The target was the Holliday junction resolvase RecU from Lachnospiraceae, with the sequence: MAKSVGKLFEEEIKASFPQDFYVERYKDDTAGFKGVANPADFRLYKYPLTFLLELKSHKGKSIPLEKIRNSQLRGMRKATPHKGVYCGFLLNYRDLEETYYITFEDLVRDFYIVTAKGDFEIKPEGRKSVPVEWCKENGVRIEQRKKRVKYSYNLSSLLSRYFGGVK

The starting design was a 75-residue minibinder: SSEEKFIKYFEKIMNGEPLSEEEIEVMKKFVEENFGDDEEKMKEFMKKTKEFQKIKKQFGFSDRFAYTLIMKIIN

Computed backbone of the complex, before any changes:
């Protein structure tokens, strides 16, 4: 049974997390009446830091912004003011075999406006997708290696950099 | 010099090595004295500094990412 590129990427990333992190996959809430949307696909914890990571995989040179839900952006905005909490996106340009980490703040700054009500709207005169070239100029390339039909990703290199300021 | 220490400590961060409280304070003081909170000034410094560009090429990050990370670590 063939899996979507999004599902494959999720499985590959889940298998690539460093072993010394506690990893929790956010699930769709079966009690959807709580009114709190999940901010990301994964929450990673290693004392004292928390990472909220949203995954997007797409074929082509640009990932449509419509794939990023407003509820995810709102959730990340609520989370980022807390010291030690880092929110961002792993953007996988599937057929290019290129993956980038983009912070929540940098993505919002360049692609969105925030309304008076706190919603996120795509900039009216801006791009409607995230080009891979923008990621090269504004993010971090995540090394990936092909293992038969799956990829592994060097997330340890990215995550370890955040611990430079931990006492 | 304080510039040499700043670059050295930044390289430690990129290697995943924790900084002491004293090392963080040296970085913070350097940033305050030379850039304040002006992102473009820090990016210009990064572009002009050969050793920083070597680290950038080695670790594969953007100037914007480096600025954001440094500000998160020192504050």
């Amino acid at each position: 049974m063939a899996k979507s590129v999004g599902k494959l990427f999720e499985e590959e990333i889940k298998a690539s997390f460093p072993q010394d992190f506690y990893v929790e996959r956010y699930k769709d809430d079966t009690a959807g009446f709580k009114g709190v949307a999940n901010p990301a696909d994964f929450r990673l914890y290693k004392y004292p830091l928390t990472f909220l990571l949203e995954l997007k995989s797409h074929k082509g040179k640009s990932i449509p912004l419509e794939k990023i839900r407003n509820s995810q952006l709102r959730g990340m905005r609520k989370a980022t003011p807390h010291k030690g909490v880092y929110c961002g996106f792993l953007l996988n340009y599937r057929d290019l075999e290129e993956t980038y980490y983009i912070t929540f703040e940098d993505l919002v700054r360049d692609f969105y406006i925030v309304t008076a009500k706190g919603d996120f709207e795509i900039k009216p005169e801006g791009r409607k997708s995230v080009p891979v070239e923008w990621c090269k100029e504004n993010g971090v390339r995540i090394e990936q290696r092909k293992k038969r039909v799956k990829y592994s990703y060097n997330l340890s290199s990215l995550l370890s950099r955040y611990f430079g300021g931990v006492k | 010099s304080s510039e040499e220490k700043f670059i050295k400590y930044f390289e430690k961060i990129m290697n995943g090595e924790p900084l002491s409280e004293e090392e963080i304070e040296v970085m913070k003081k350097f940033v305050e004295e030379n850039f304040g909170d002006d992102e473009e000034k820090m990016k210009e410094f990064m572009k002009k500094t050969k050793e920083f560009q070597k680290i950038k090429k080695q670790f594969g990050f953007s100037d914007r990412f480096a600025y954001t990370l440094i500000m998160k670590i020192i504050n």

The site combined a helical surface bearing the charged target residues E105, D106, R109 and D110, strands carrying Y86, Y101 and T103, the segment from E137 to R141, and the C-terminal end, where R161 and Y162 led into a loop from G164 to K167. The binder faced it mainly with helix 5 and the preceding loop, while helices 1 and 2 and their connecting loop lay against the target's C-terminal end. All structures and effects on binding described here were computed, and none was tested experimentally. Replacements always refer to the binder, and each variant was made from, and compared with, the best design so far.

## I13D

I13D was predicted to weaken binding greatly. In the starting design, I13 in helix 1 packed against the aliphatic and charged side chain of target R161. Aspartate might in principle pair with arginine, but the variant could not be placed reliably on the target, suggesting that this position needed a nonpolar side chain.

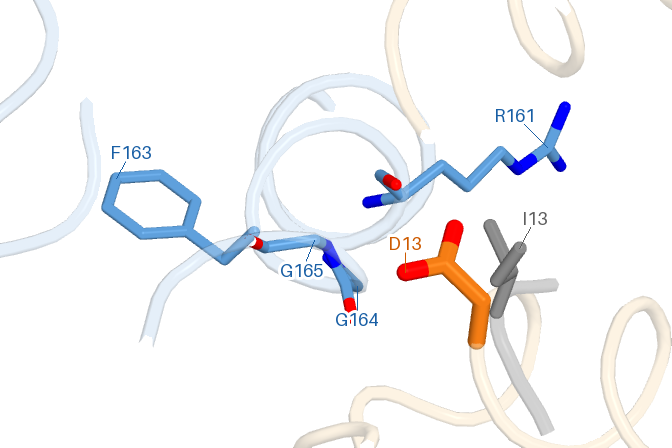
I13D on the earlier design's pose near target R161, F163, G164 and G165, with the old side chain gray, the new one orange and target residues blue. Throughout, dashed lines are the polar contacts of just the one model drawn; the text goes by what most predictions agree on, which may be fewer bonds.

## F59W+R64H

F59W+R64H gave a large predicted loss. F59 in helix 4 had hydrogen-bonded through its backbone to target R161. R64 in helix 5 had formed salt bridges with target D106 and D110 and a hydrogen bond with N138. Histidine, shorter and mostly neutral, would be a poor substitute beside these acids, but no dependable binding mode emerged, and the bulkier tryptophan may also have contributed.

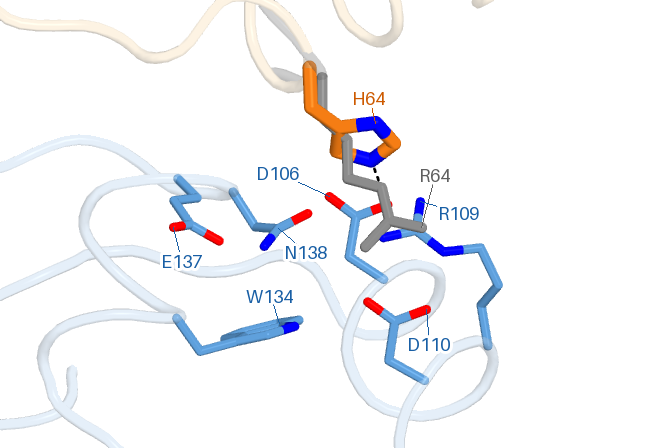
R64H with target D106, R109, D110 and N138.

## R64N

R64N alone was expected to reduce affinity. Asparagine still packed and hydrogen-bonded with target N138, but the salt bridges to D106 and D110 disappeared, as did the packing of binder I13 on R161. Pairing with the acids apparently outweighed any repulsion between R64 and the nearby target R109.

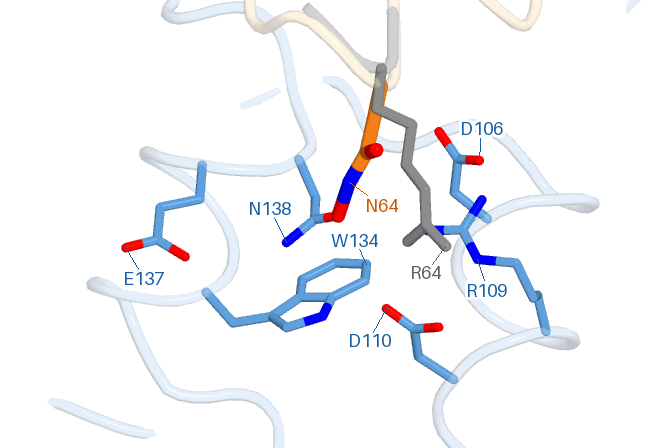
R64N with target D106, R109, D110 and N138.

## I13L+K50P

With I13L+K50P the modelled interface improved, and both replacements were carried forward. L13 packed against target G164, where isoleucine had leaned on R161, and binder S62 gained packing on E137. Position 50 in helix 4 had no persistent target contact as either lysine or proline. Leucine may have fitted well against the exposed backbone at the glycine, although its effect could not be separated from that of the proline.

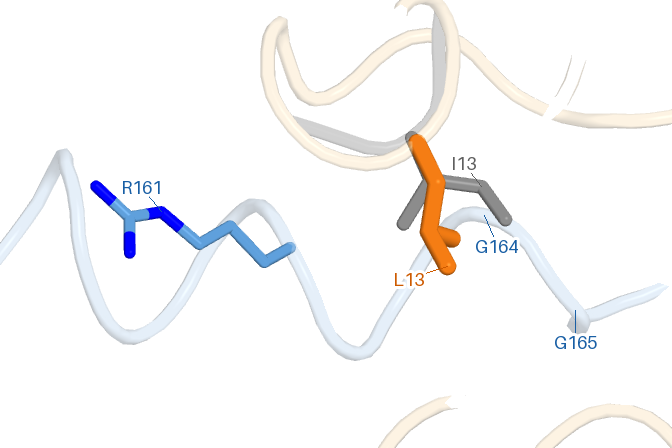
I13L with target R161, G164 and G165.

## E21Y+S62E

The modelled interaction became much weaker with E21Y+S62E, which left the binder's position uncertain. E21 in helix 2 had formed a salt bridge with target K167. S62, in the loop before helix 5, had nestled against target E137 and N138 and hydrogen-bonded to the backbone of N138 and G139. Glutamate could have crowded that close fit and brought like charge near E137, while tyrosine removed the charge pairing with K167.

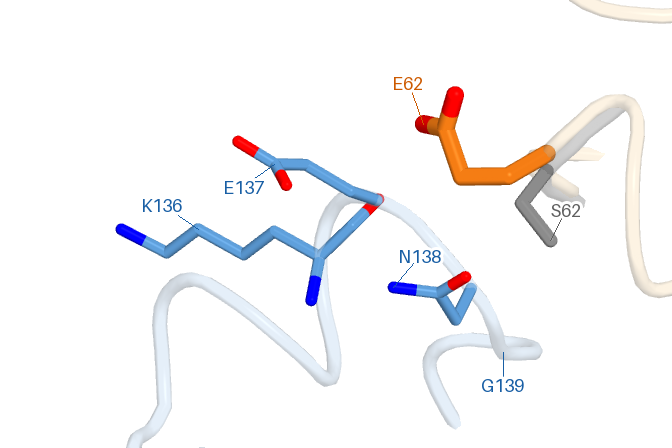
S62E with target K136, E137, N138 and G139.

## F59Y

F59Y left predicted affinity essentially unchanged and was not retained. The backbone hydrogen bond to target R161 persisted, as might be expected of a bond that did not involve the side chain. Binder M14 gained a backbone hydrogen bond to the same arginine, but the added hydroxyl made no evident contact.

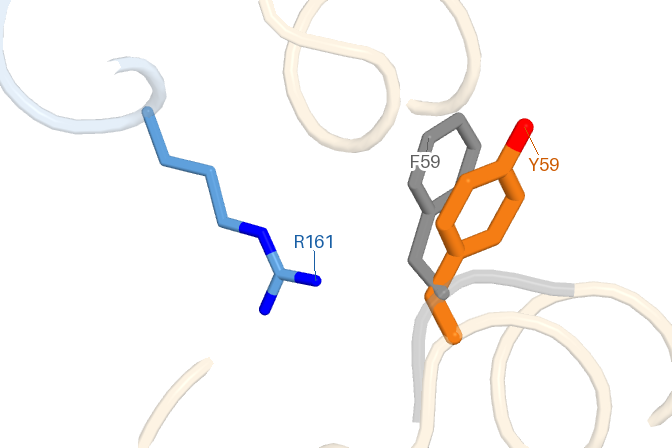
F59Y with target R161.

## F59L+S62L

F59L+S62L was expected to reduce affinity sharply, and no credible complex was obtained. Leucine at 62 lacked the hydroxyl with which serine bonded to the target backbone at N138 and G139, and demanded more room. Both variants that enlarged S62 had thus fared badly, although here the loss of the aromatic ring at 59 could also have been responsible.

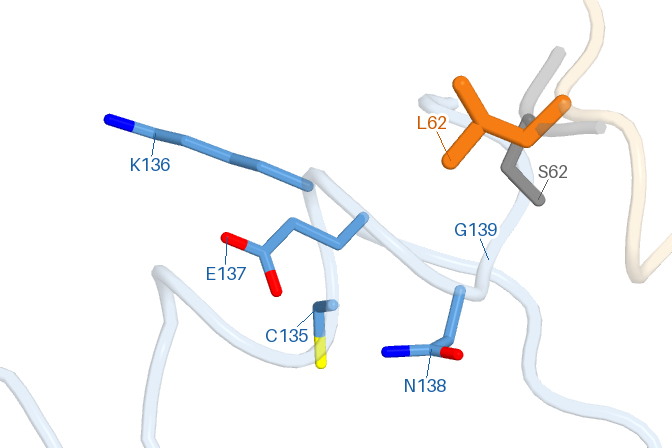
S62L with target K136, E137, N138 and G139.

## E21A

E21A made little difference to predicted binding and was not kept. Alanine gave up both the packing and the salt bridge with target K167, so this pairing seemed dispensable, as exposed salt bridges often are. That made S62E the likelier cause of the loss with E21Y+S62E, though a bulky tyrosine might do harm where alanine did not.

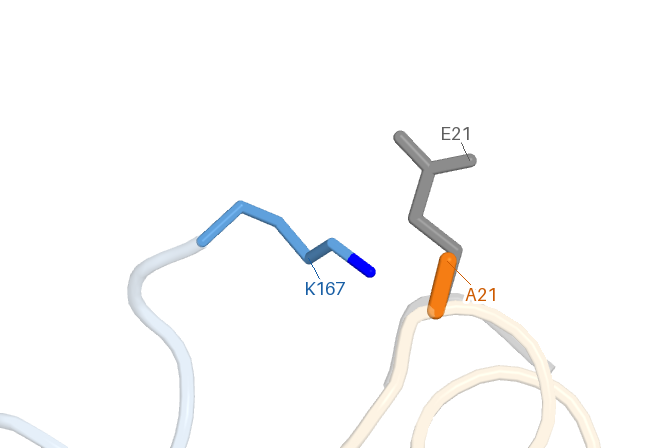
E21A with target K167.

## E17M

The modelled interaction was about as strong with E17M as without it, and glutamate was retained. In the loop after helix 1, either side chain only grazed target G164, which presumably left methionine little surface to bury. Binder F65 picked up packing on target T103, without apparent benefit.

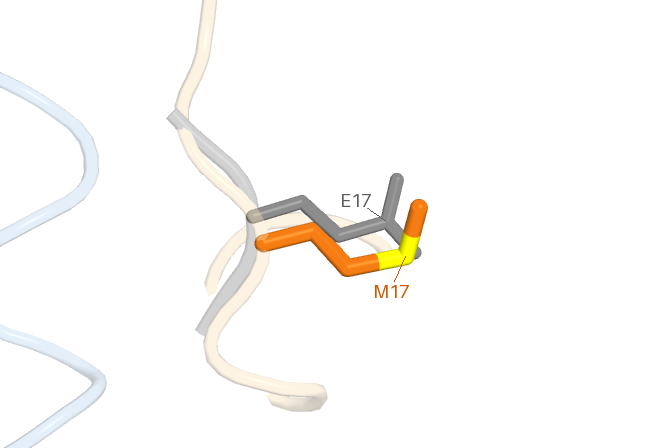
E17M, with no target residue close enough to be drawn.

## R64N with L13 and P50

R64N, now made in the design carrying I13L+K50P, again gave a predicted loss. Asparagine kept a hydrogen bond to target N138 but no salt bridges to D106 or D110. Binder E39 also lost its salt bridge with R109, and S62 its packing on E137, while F65 gained packing on R161. The repeated result supported a need for a long, positive side chain at 64.

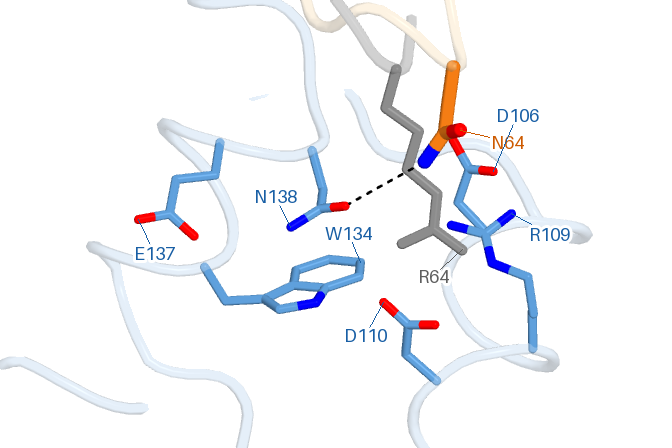
R64N with target D106, R109, D110 and N138.

## I55L

I55L was predicted to strengthen binding and became part of the best design so far. Neither residue at this helix 4 position made lasting contact with the target, so the contacts did not explain the gain. Leucine generally suits helices better than the β-branched isoleucine, and may have acted through the binder's own fold.

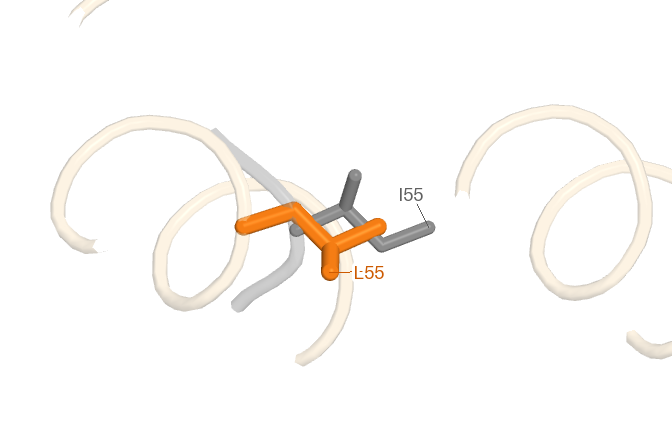
I55L, with no target residue close enough to be drawn.

## G60E

G60E had no appreciable effect on predicted affinity and was set aside. Glutamate preserved this loop position's backbone hydrogen bond with target R141 and added packing and a salt bridge to that residue. The cost of desolvating the charges, or of giving up glycine's backbone freedom, may have offset the new contacts.

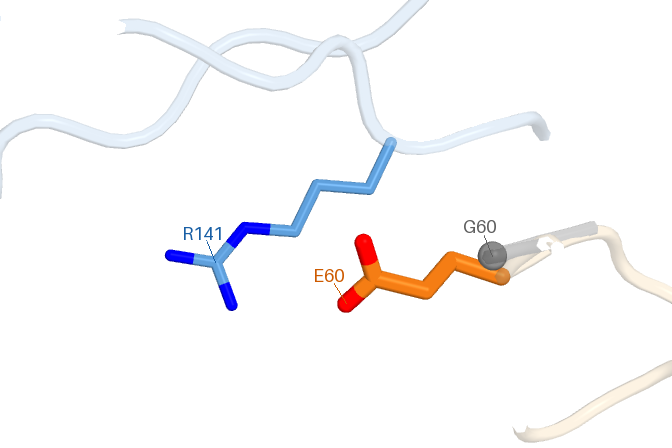
G60E with target R141.

## R64E+I73A

The modelled interface deteriorated severely with R64E+I73A, and the binder could no longer be positioned with any certainty. Glutamate put a negative charge where arginine had paired with target D106 and D110, while alanine shortened a helix 5 side chain that had packed on G165. Repulsion from the acids would fit the earlier results at 64, but the share due to I73A remained unknown.

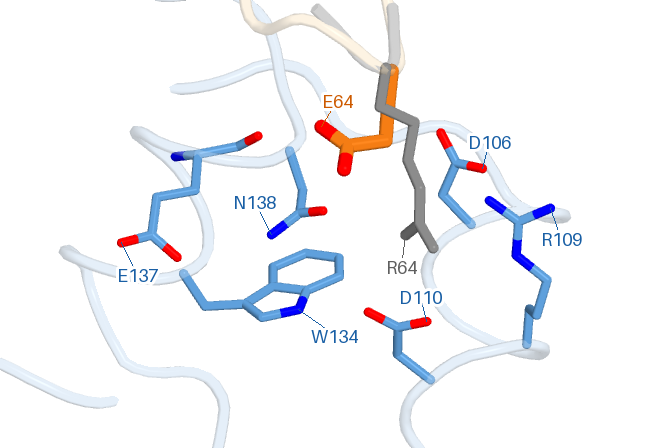
R64E on the earlier design's pose, with target D106, R109, D110 and N138.

## P18K

P18K was expected to enhance affinity and was carried forward. Proline, in the loop between helices 1 and 2, had only brushed target G164. Lysine hydrogen-bonded to the backbone of V166 and K167 and packed against K167. Its length and its ability to donate hydrogen bonds, which proline lacks, probably suited the exposed backbone at the end of the target chain.

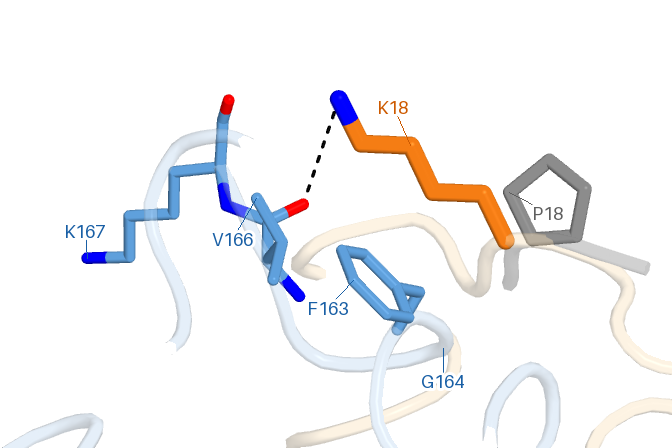
P18K with target F163, G164, V166 and K167.

## L19I+L69Y

L19I+L69Y produced a predicted gain, and both replacements were kept. In helix 5, L69 had packed on target Y162; tyrosine did so too, and also packed on R161 and hydrogen-bonded to its backbone. Nearby, binder F65 gained packing on T103, G139 and R161. In the loop, I19 retained the backbone hydrogen bond with G164 but not leucine's packing there. Also lost were the packing of binder K18 on K167 and of S62 on G139, and the bond from F59 to R161. Tyrosine's ring and hydroxyl offered the more plausible explanation, but neither replacement was tested alone.

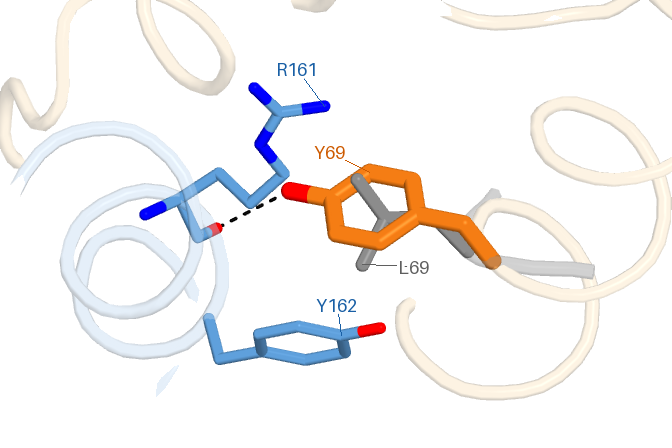
L69Y with target R161 and Y162.

## E39K+F61L

E39K+F61L was predicted to weaken binding substantially. In helix 3, the salt bridge from E39 to target R109 gave way to two positive charges in close proximity. The loop residue F61 had lightly touched target G139, V140 and R161, whereas leucine packed on V140. Binder I73 gained packing on Y162, and F65 lost it on R161. Charge repulsion was a likely contributor, although removing the ring at 61 may also have unsettled the loop.

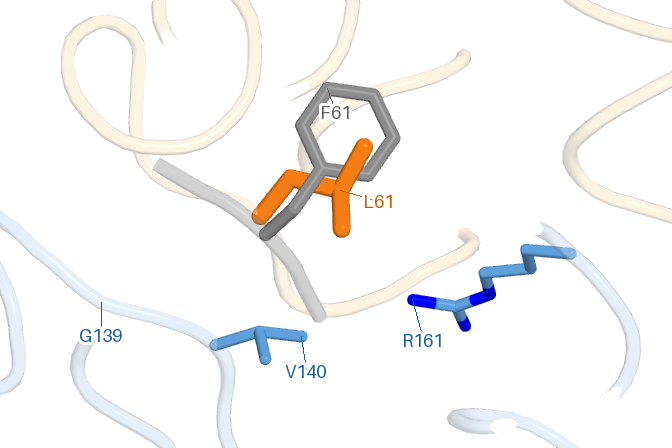
F61L with target G139, V140 and R161.

## K18L

The modelled interaction weakened with K18L, so lysine stayed. Leucine packed on target P48, G164, G165 and K167 but lost the hydrogen bond to the V166 backbone. The surrounding contacts shifted too: the backbone bond of binder I19 moved from G164 to G165, I24 moved from G165 to V166, and F59 packed on R161 while M14 ceased to. Broader nonpolar contact apparently could not make up for the polar anchor and the original alignment.

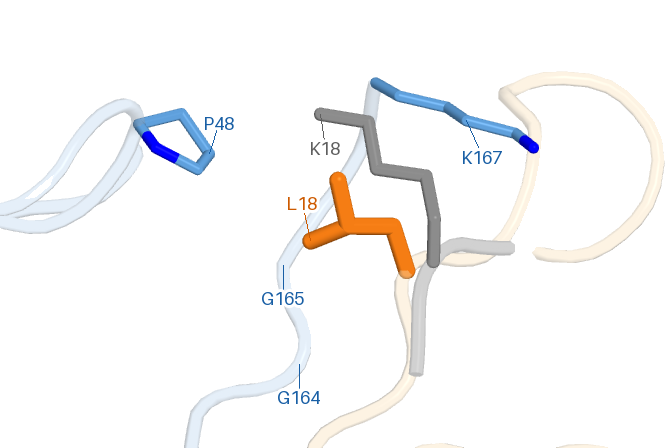
K18L, with the old binder laid onto the new pose, beside target P48, G164, G165 and K167.

## The final design and the target's preferences

The best design overall carried I13L+P18K+L19I+K50P+I55L+L69Y. Its interface was modelled with confidence, and its predicted binding was much stronger than that of the starting design.

Its sequence was: SSEEKFIKYFEKLMNGEKISEEEIEVMKKFVEENFGDDEEKMKEFMKKTPEFQKLKKQFGFSDRFAYTYIMKIIN

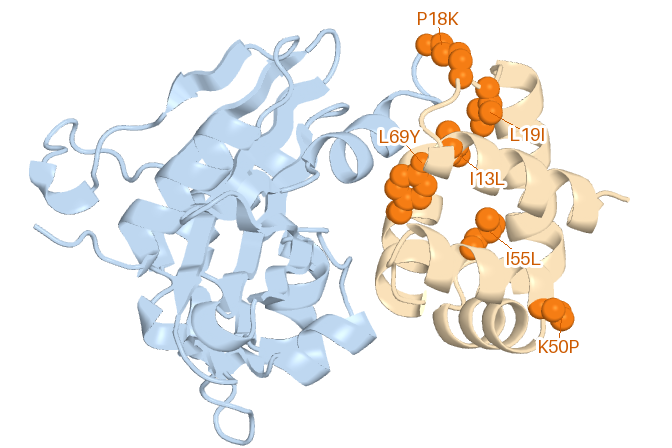
The final complex, with the target pale blue, the binder pale orange and the side chains that differ from the start as orange spheres.

The predictions favored a binder that matched the charges on the target's helical surface. The clearest case was arginine at binder position 64, paired with target D106 and D110. Binder E39 opposite R109 and K72 opposite E105 continued the pattern, though neither was tested alone. Beside these, aromatic side chains covered the less polar surface: binder F65, which was never varied, lay against target Y101, T103, V140 and Y162, and Y69 against R161 and Y162.

The target's exposed backbone was the other main attachment. The models favored a small hydrogen-bonding residue at binder position 62 against N138 and G139, a long donor such as lysine at 18 toward V166, and a nonpolar residue at 13 near G164, with the binder's backbone at 19 and 60 bonding to G164 and R141. Leucine at 55 was also favored, without touching the target. Salt bridges from positions 21 and 60 made little predicted difference.

On this evidence, the replacements to avoid were aspartate at 13, leucine at 18 and loss of the positive charge at 64. Larger side chains at 62 and a positive charge at 39 also appeared unfavorable, although they were seen only alongside other replacements.